Fitting a helical minibinder to a tryptophan and its neighbors

A patch of protein surface that mixes oily side chains with bare backbone poses two chemical problems at once. The oily parts call for a partner of complementary shape, while the backbone groups give up their water only at a cost unless something else hydrogen bonds to them. The site here, on a DUF6922 domain-containing protein from Candidatus Wildermuthbacteria, is such a patch, and the partner is a helical minibinder of 64 residues. All structures and binding effects below are inferred by computation rather than observed.

The target sequence: MENLHTSNVPGWFQKFYWWGDSSRIDAERDKKIIIVQLINHGAWGHWEWLLQTYKKENLKKIIQEIPASEFRAGALKLISLLLGIKQMKYASRSDYIKAKRNSQKAAGSA

The starting binder: MSLEEYEGLLGLIESRAEASKKQVREDYRAGKITKKEALAKLKHYDDKAEEVKEILLAEFEKDN

Folding the sequences together gives this model.
């Protein structure tokens, strides 16, 4: 009896996910990993897949939450022009981590 | 944007188009798509690259 969830991420993603098994990747759960890898290393077809999968407005929102340092600078600039992203929320992982820790403290204090 | 940044982004656009077209040619050689499908995809990626270059040029002209 099979309980395995079928991956909703195409098999070609395996070459972008060299450290793991892409058949276990879920498009919603692991969206930040997928988006970073495809923006940095994908061709136009992969960028088209991102738009189809996450939709333009949602994709823009997700990208803005990812630390800018996760992206190659040119790739980030180009996708930002295409999606109308004017500012990233976090410059680095360190900034992201500090912001999330501060947000958790504020929510816990309230 | 600077002229240097603009020229770098043009290079990126071309590189992504070349990577896409290379994959199309490989798919055709492997029998995964027909010649007609391959030619249509090659045109699509050339058209996409031209569209993105127009967007980039418009952005460059705002600052220059």
């Amino acid at each position: 009896m099979e309980n395995l969830h079928t991956s909703n991420v195409p098999g070609w993603f395996q070459k972008f996910y060299w450290w793991g098994d892409s058949s276990r990747i879920d498009a919603e759960r692991d969206k930040k990993i997928i988006i970073v890898q495809l923006i940095n290393h994908g061709a136009w077809g992969h960028w088209e897949w991102l738009l189809q999968t996450y939709k333009k407005e949602n994709l823009k929102k997700i990208i803005q939450e990812i630390p800018a340092s996760e992206f190659r600078a040119g790739a980030l600039k180009l996708i930002s022009l295409l999606l109308g992203i004017k500012q990233m929320k976090y410059a680095s992982r360190s900034d992201y981590i500090k912001a999330k820790r501060n947000s958790q403290k504020a929510a816990g204090s309230a | 944007m600077s002229l240097e940044e603009y020229e770098g982004l043009l290079g990126l656009i071309e590189s992504r188009a070349e990577a896409s077209k290379k994959q199309v040619r490989e798919d055709y050689r492997a029998g995964k798509i027909t010649k007609k499908e391959a030619l249509a995809k090659l045109k699509h990626y050339d058209d996409k690259a031209e569209e993105v270059k127009e967007i980039l040029l418009a952005e460059f002209e705002k600052d220059n």

On the target, a loop containing G42 and A43 leads into a helix bearing W44, G45, W47 and E48. Another helical stretch supplies G74, A75, K77, L78, L81 and L82. The binder meets these with its first helix, including L9, L12, I13, R16 and S20, and its second, including H44, Y45, K48, V52 and E59. Each round alters the incumbent, the best design so far, and is judged against it.

The first round makes I13->L in the binder's first helix, where isoleucine rests against target W44 and L78. The substitution is predicted to render the binder stickier. Leucine keeps W44 and lets go of L78, while binder R16 gains contact with target A43 and binder S20 adds a hydrogen bond to the target's G45 backbone. Moving the side chain's branch point may let the helix settle differently. L13 is carried forward.

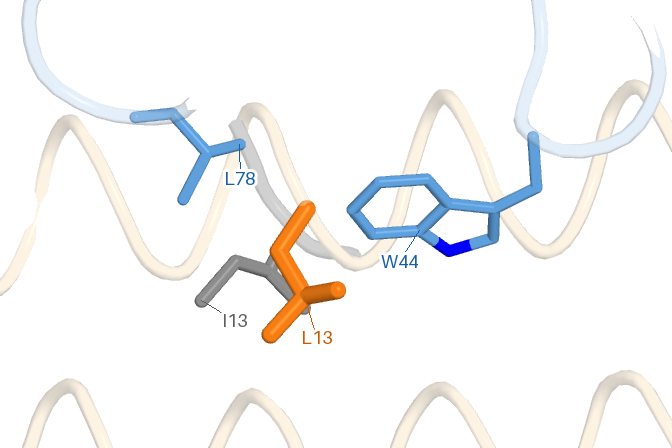
I13->L beside target W44 and L78, with the old side chain in gray, the new one in orange and target residues in blue. The close-ups each come from a single predicted structure, whose polar contacts are dashed; the text counts only contacts that most of the models share.

Round two combines R16->F + S20->M + Q23->D. Arginine hydrogen bonds to the backbone of target I39, N40 and G42 and lies against G42, A43, W44 and W47. Serine bonds to the target's W44 and G45 backbone, and glutamine only grazes its K15. This variant is predicted to bind far more loosely, with no reliable placement on the target. Losing the polar side chains at 16 and 20 is a plausible cause, though the substitutions cannot be separated.

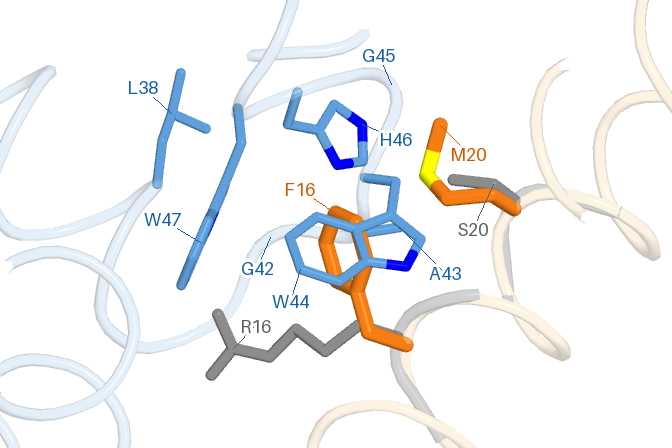
R16->F and S20->M, laid onto the earlier design's pose, near target G42, A43, W44, G45 and W47.

Round three makes L12->V + V52->K + L56->A. Binder L12 covers target G74, A75 and L78, V52 meets W44 and L82, and L56 touches L78. With these changes the modelled interaction is severely undermined, and no dependable binding arrangement emerges. Shrinking two leucines while putting a charge beside oily residues probably spoils the hydrophobic face.

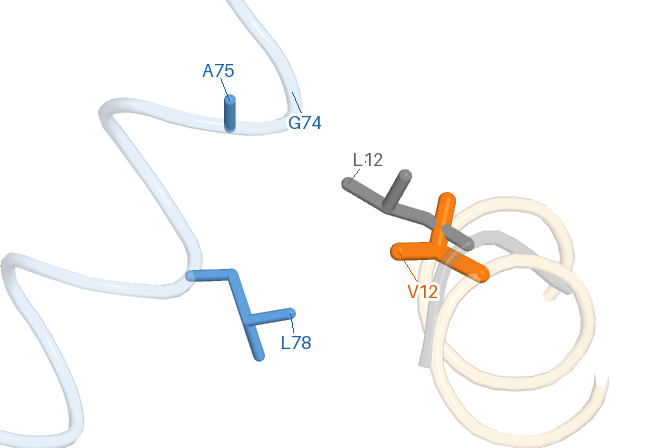
L12->V, laid onto the earlier design's pose, with target G74, A75 and L78.

Round four tests R16->T alone, replacing the arginine that reaches past target W44 and W47 to the backbone of I39, N40 and G42. If this substitution is made, binding is expected to be much poorer. The model cannot place the binder with confidence. Threonine is presumably too short either to lie along the tryptophans or to reach the backbone beyond.

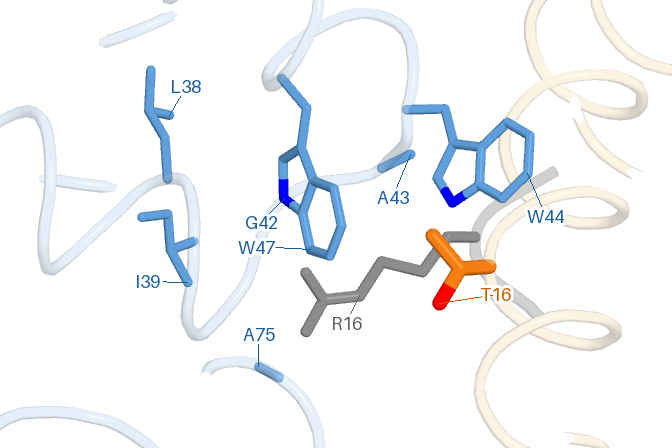
R16->T near target I39, G42, A43, W44 and W47.

Round five makes S20->D, at the serine bonded to the backbone of target W44 and G45. The computed verdict is beneficial. Aspartate keeps those bonds and adds contact with A43 and W44, although binder R16 stops lying against G42. The first turn of a helix has unpaired backbone NH groups and a partial positive charge, so a short carboxylate is likely a good cap for it. D20 joins the incumbent.

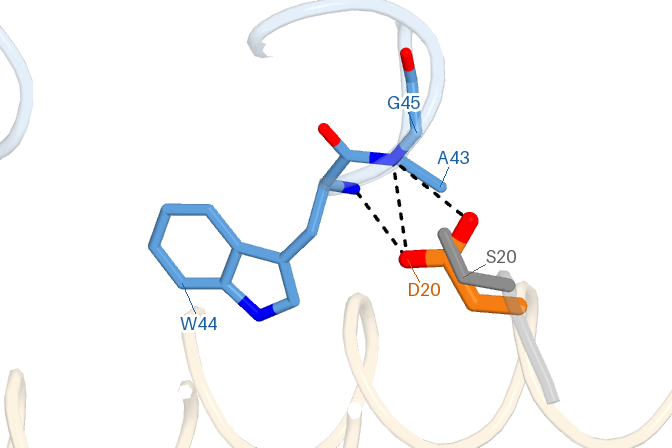
S20->D with target A43, W44 and G45.

Round six brings L9->D to the first helix, where leucine lies across target G74, K77 and L78. Against the incumbent, predicted binding is much weaker, and the complex has no trustworthy geometry. Although K77 offers a positive charge, aspartate probably cannot replace the nonpolar contact with L78 and the lysine's hydrocarbon stem.

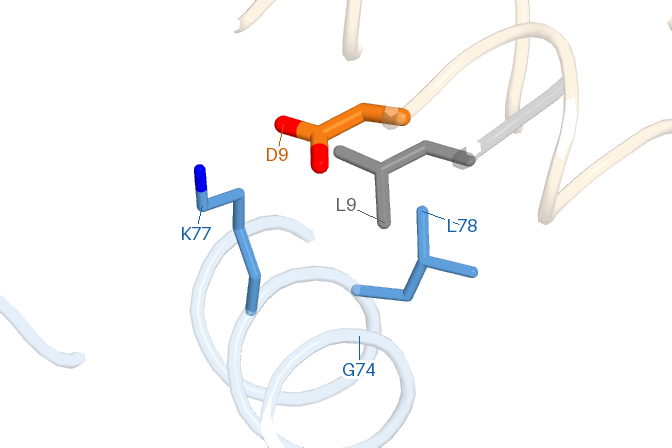
L9->D with target G74, K77 and L78.

Round seven makes I55->W on the second helix, where isoleucine only brushes target L81 and L82. In the model, this leaves the binder far less sticky. Yet tryptophan makes fuller contact with both leucines, and binder L12 picks up target A75. The contacts do not explain the loss, a reminder that more touching need not mean a better design.

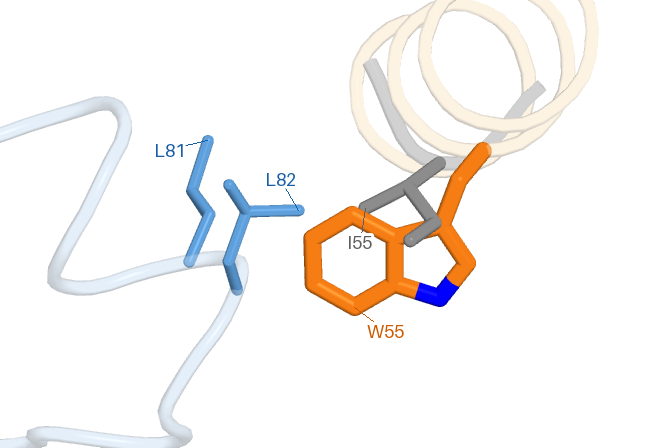
I55->W with target L81 and L82.

Round eight combines R16->F + Y45->V + L56->V. Arginine holds its backbone bonds to target I39, N40 and G42, binder Y45 leans on target W44 and G45, and L56 skims L81. The prediction is looser binding. Phenylalanine contacts G42, A43, W44 and W47 without hydrogen bonding, V45 has no lasting contact, and V56 grazes L78 and L81. Binder L13 gains target L78, but D20 loses A43 and its backbone bonds. The lost polar contacts may be responsible, though no single substitution can be blamed.

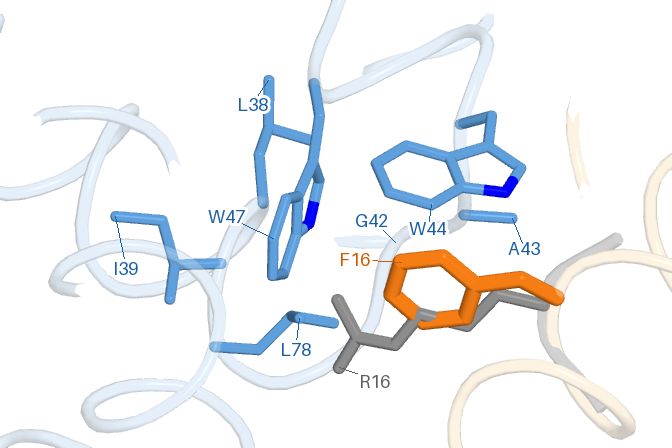
R16->F near target G42, A43, W44 and W47.

Round nine makes D20->Q, replacing the aspartate that touches target A43 and W44 and bonds to the W44 and G45 backbone. The predicted interaction is badly undermined as a result. Glutamine makes the same contacts, while binder R16 loses target W44. Charge alone is an unlikely explanation, since neutral serine served reasonably well. The longer side chain may keep its bonds only by disturbing the fit nearby.

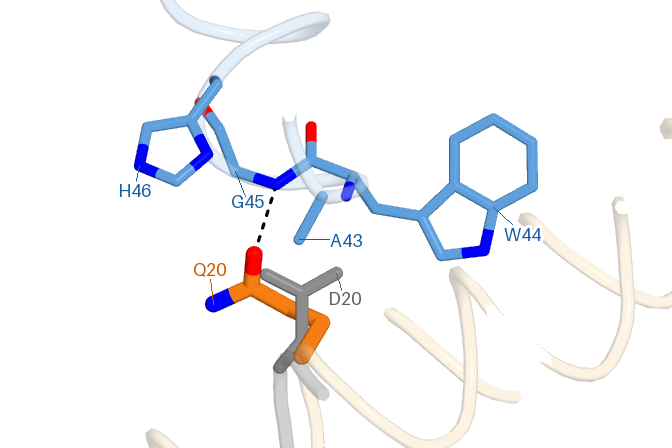
D20->Q with target A43, W44, G45 and H46.

Round ten tries L9->F at the leucine spanning target G74, K77 and L78. With this substitution, binding is likely to be far poorer, and the prediction settles on no convincing complex. Together with the aspartate result, this suggests that the spot selects for shape as well as oiliness, and that a rigid ring fits badly.

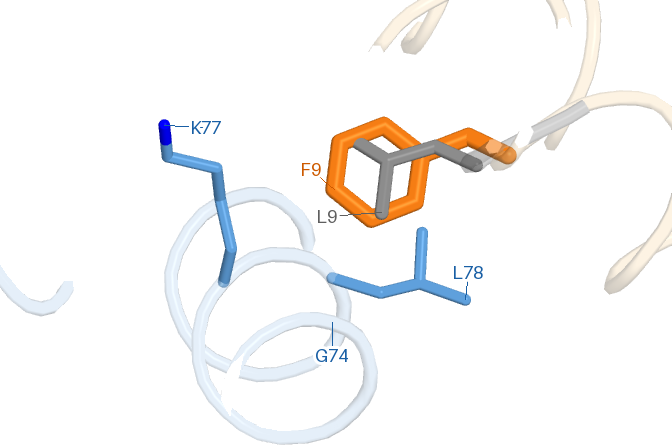
L9->F with target G74, K77 and L78.

Round eleven makes M1->F + D20->V + V52->F. The terminal methionine lightly touches target K77 and L81, D20 bonds to the W44 and G45 backbone, and V52 sits against W44 and L82. The modelled verdict is strongly detrimental, with the binder's position left uncertain. Valine cannot cap a helix, and phenylalanine at 52 may crowd W44, but this round cannot apportion the damage.

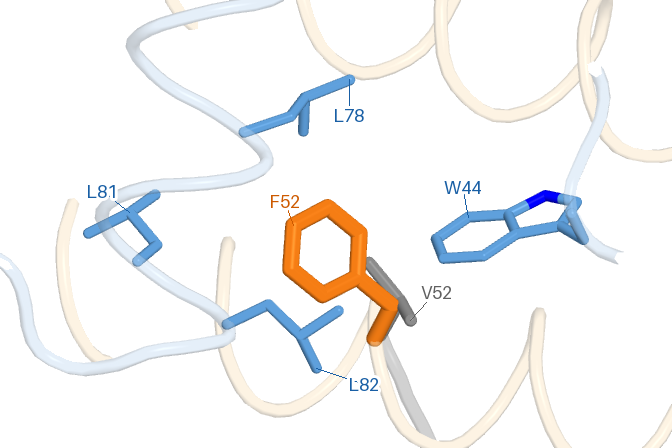
V52->F with target W44, L78, L81 and L82.

Round twelve makes D20->A, trimming the side chain that meets target A43, W44 and G45. Computed binding is weaker than the incumbent's. Alanine just skims those residues, and new contacts from binder R16 to target G42 and from binder A17 to target W44 do not make up the difference. A methyl group probably fits but leaves the backbone without its hydrogen-bonding partner.

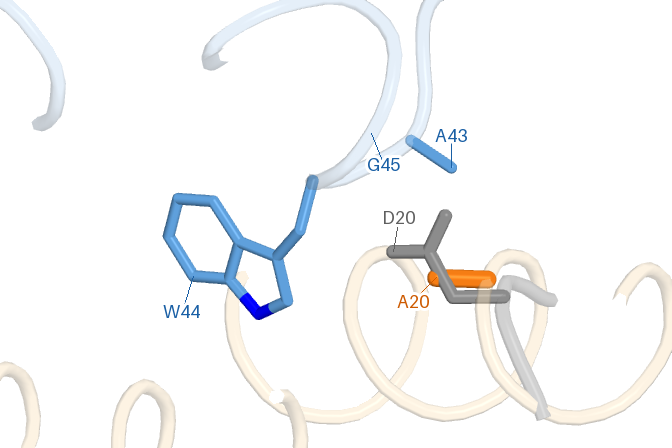
D20->A with target A43, W44 and G45.

Round thirteen combines L13->W + Y45->Q + V52->G. All three original residues touch target W44. L13 also bonds to it through its own backbone, Y45 reaches G45, and V52 reaches L82. The set is predicted to make the binder much less sticky, and no credible docking results. Adding bulk on one side of W44 while removing it elsewhere likely dismantles the tryptophan's cradle.

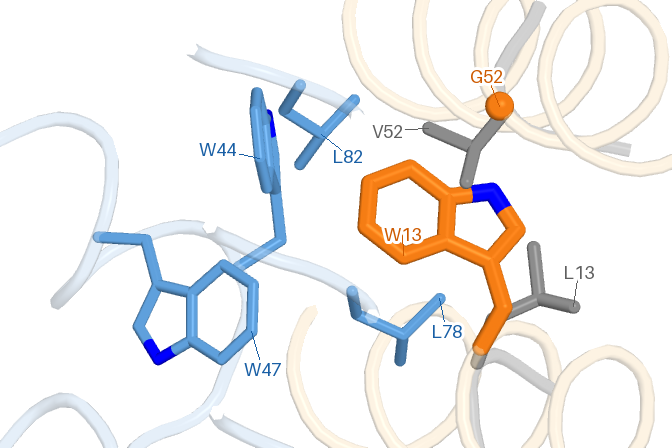
L13->W and V52->G with target W44, W47, L78 and L82.

Round fourteen takes D20->V by itself, again replacing the aspartate at the backbone of target W44 and G45. The variant is expected to bind much more loosely, and its placement is unresolved. This substitution alone could therefore account for round eleven. Valine fares worse than alanine, perhaps because it pushes branched, nonpolar bulk against groups that need a polar partner.

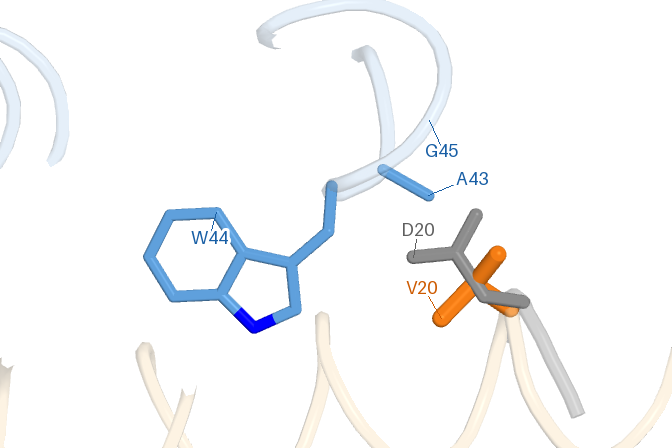
D20->V with target A43, W44 and G45.

Round fifteen makes L9->I + L12->F + R16->L. Binder L9 contacts target G74, K77 and L78, L12 contacts G74 and L78, and R16 bonds to the I39, N40 and G42 backbone. Together the changes undermine the computed interaction. I9 loses G74, F12 trades G74 for W47 and A75, and L16 keeps A43, W44 and W47 but forms no hydrogen bonds. Binder L13 and I55 gain target L78 and L81, respectively. The added oily contact apparently fails to repay what is lost, though the cause is not isolated.

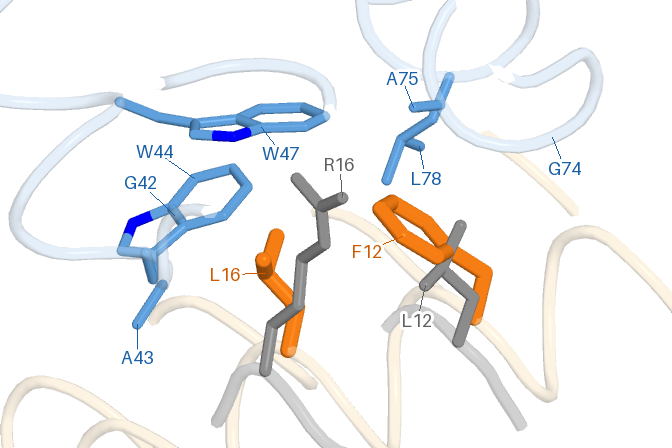
R16->L and L12->F near target G42, W44, W47, G74, A75 and L78.

Round sixteen makes R16->K, at the arginine that lies along target A43, W44 and W47 and bonds to the I39, N40 and G42 backbone. With this change, binding is predicted to be better. Lysine preserves the contacts along its length and the bond to G42, while giving up I39 and N40. A long stem with a positive tip seems to be what matters, and the slimmer tip may be easier to accommodate. K16 is kept.

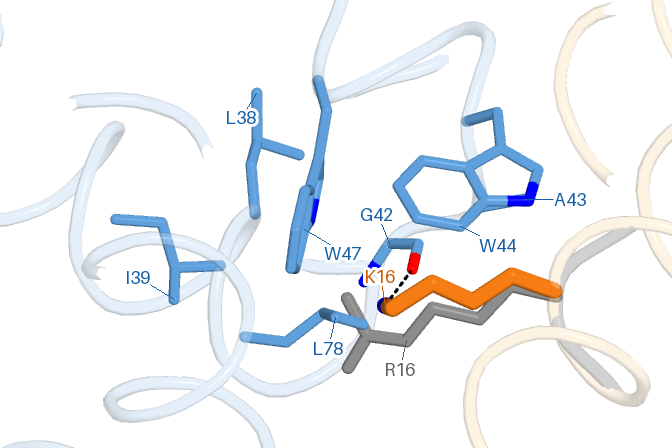
R16->K near target I39, G42, A43, W44 and W47.

Round seventeen makes H44->R on the binder's second helix, where histidine touches and hydrogen bonds to target E48. The computed verdict is detrimental. Arginine forms a salt bridge with E48, but the backbone hydrogen bond from binder L13 to target W44 disappears. A charge pair at the edge, competing with water, may be worth less than the close fit it replaces.

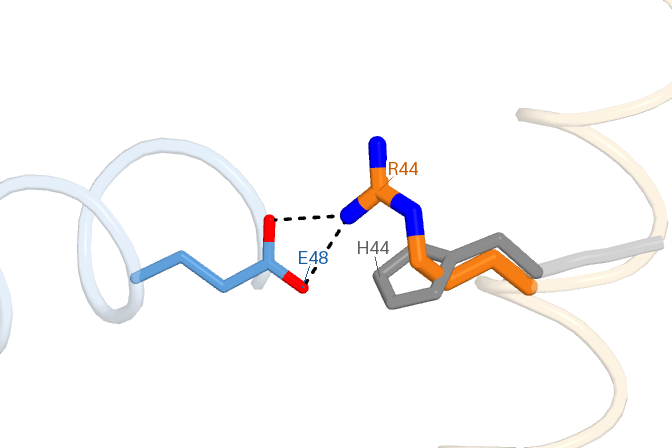
H44->R with target E48.

Round eighteen makes S15->G in the first helix, at a serine with no persistent target contact. Predicted binding is about equivalent to the incumbent's. Glycine stays clear of the target too, which likely explains the indifference, and the incumbent retains its serine.

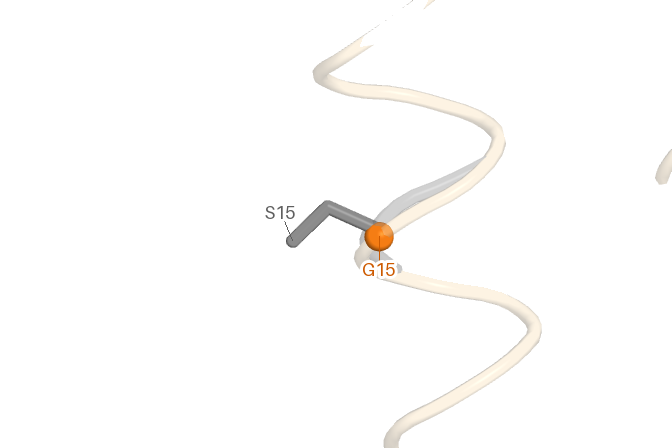
S15->G, with no target residue close enough to be drawn.

Round nineteen combines L13->I + S15->G + E51->A. Binder L13 touches target W44 and bonds to it through its backbone, while S15 and E51 have no regular contact. In the model, the combination renders the binder stickier. Isoleucine keeps both links to W44 and regains L78, G15 and A51 remain out of contact, and binder K48 forms a salt bridge with target E48. Removing E51 may free that lysine, or isoleucine may suit the interface better now than in round one, but neither is tested alone. All three substitutions are kept.

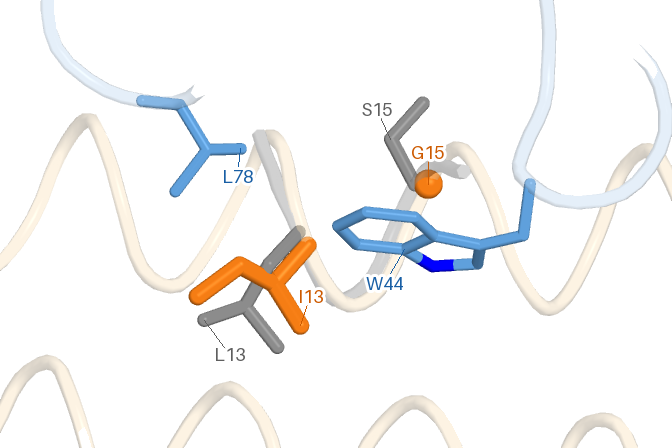
L13->I and S15->G with target W44 and L78.

That design is the best of the run, with a confidently modelled interface and predicted binding far better than the start's. Position 13 is back to isoleucine, so the net change is S15->G + R16->K + S20->D + E51->A.

The final binder: MSLEEYEGLLGLIEGKAEADKKQVREDYRAGKITKKEALAKLKHYDDKAEAVKEILLAEFEKDN

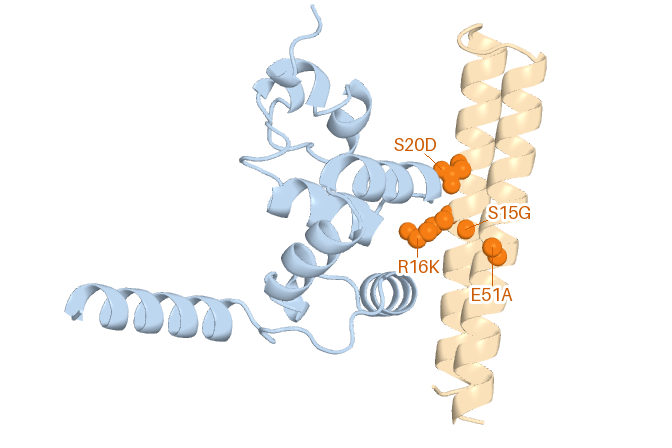
The whole final complex, with the target in pale blue, the binder in pale orange and side chains that differ from the start as orange spheres.

For this target, the predictions favor a binder that surrounds W44 and satisfies the backbone beside it. Binder position 20 does best with a short hydrogen-bond acceptor, aspartate ahead of serine, facing the backbone of target W44 and G45. Position 16 calls for a long, positive side chain, lysine ahead of arginine, that passes target W44 and W47 to reach G42. Leucine or isoleucine at 13 completes the cradle along with binder Y45, K48 and V52, although Y45 and V52 are only ever changed in groups and K48 not at all. Binder L9 and L12 cover the target's G74, K77 and L78 patch, and binder H44 and K48 attend to target E48.

The predictions disfavor a charge or a phenyl ring at binder position 9, threonine at 16, glutamine or a nonpolar residue at 20, arginine at 44 and tryptophan at 55. Moderately sized oily side chains and polar groups of the right reach are expected to serve this site better than extra bulk.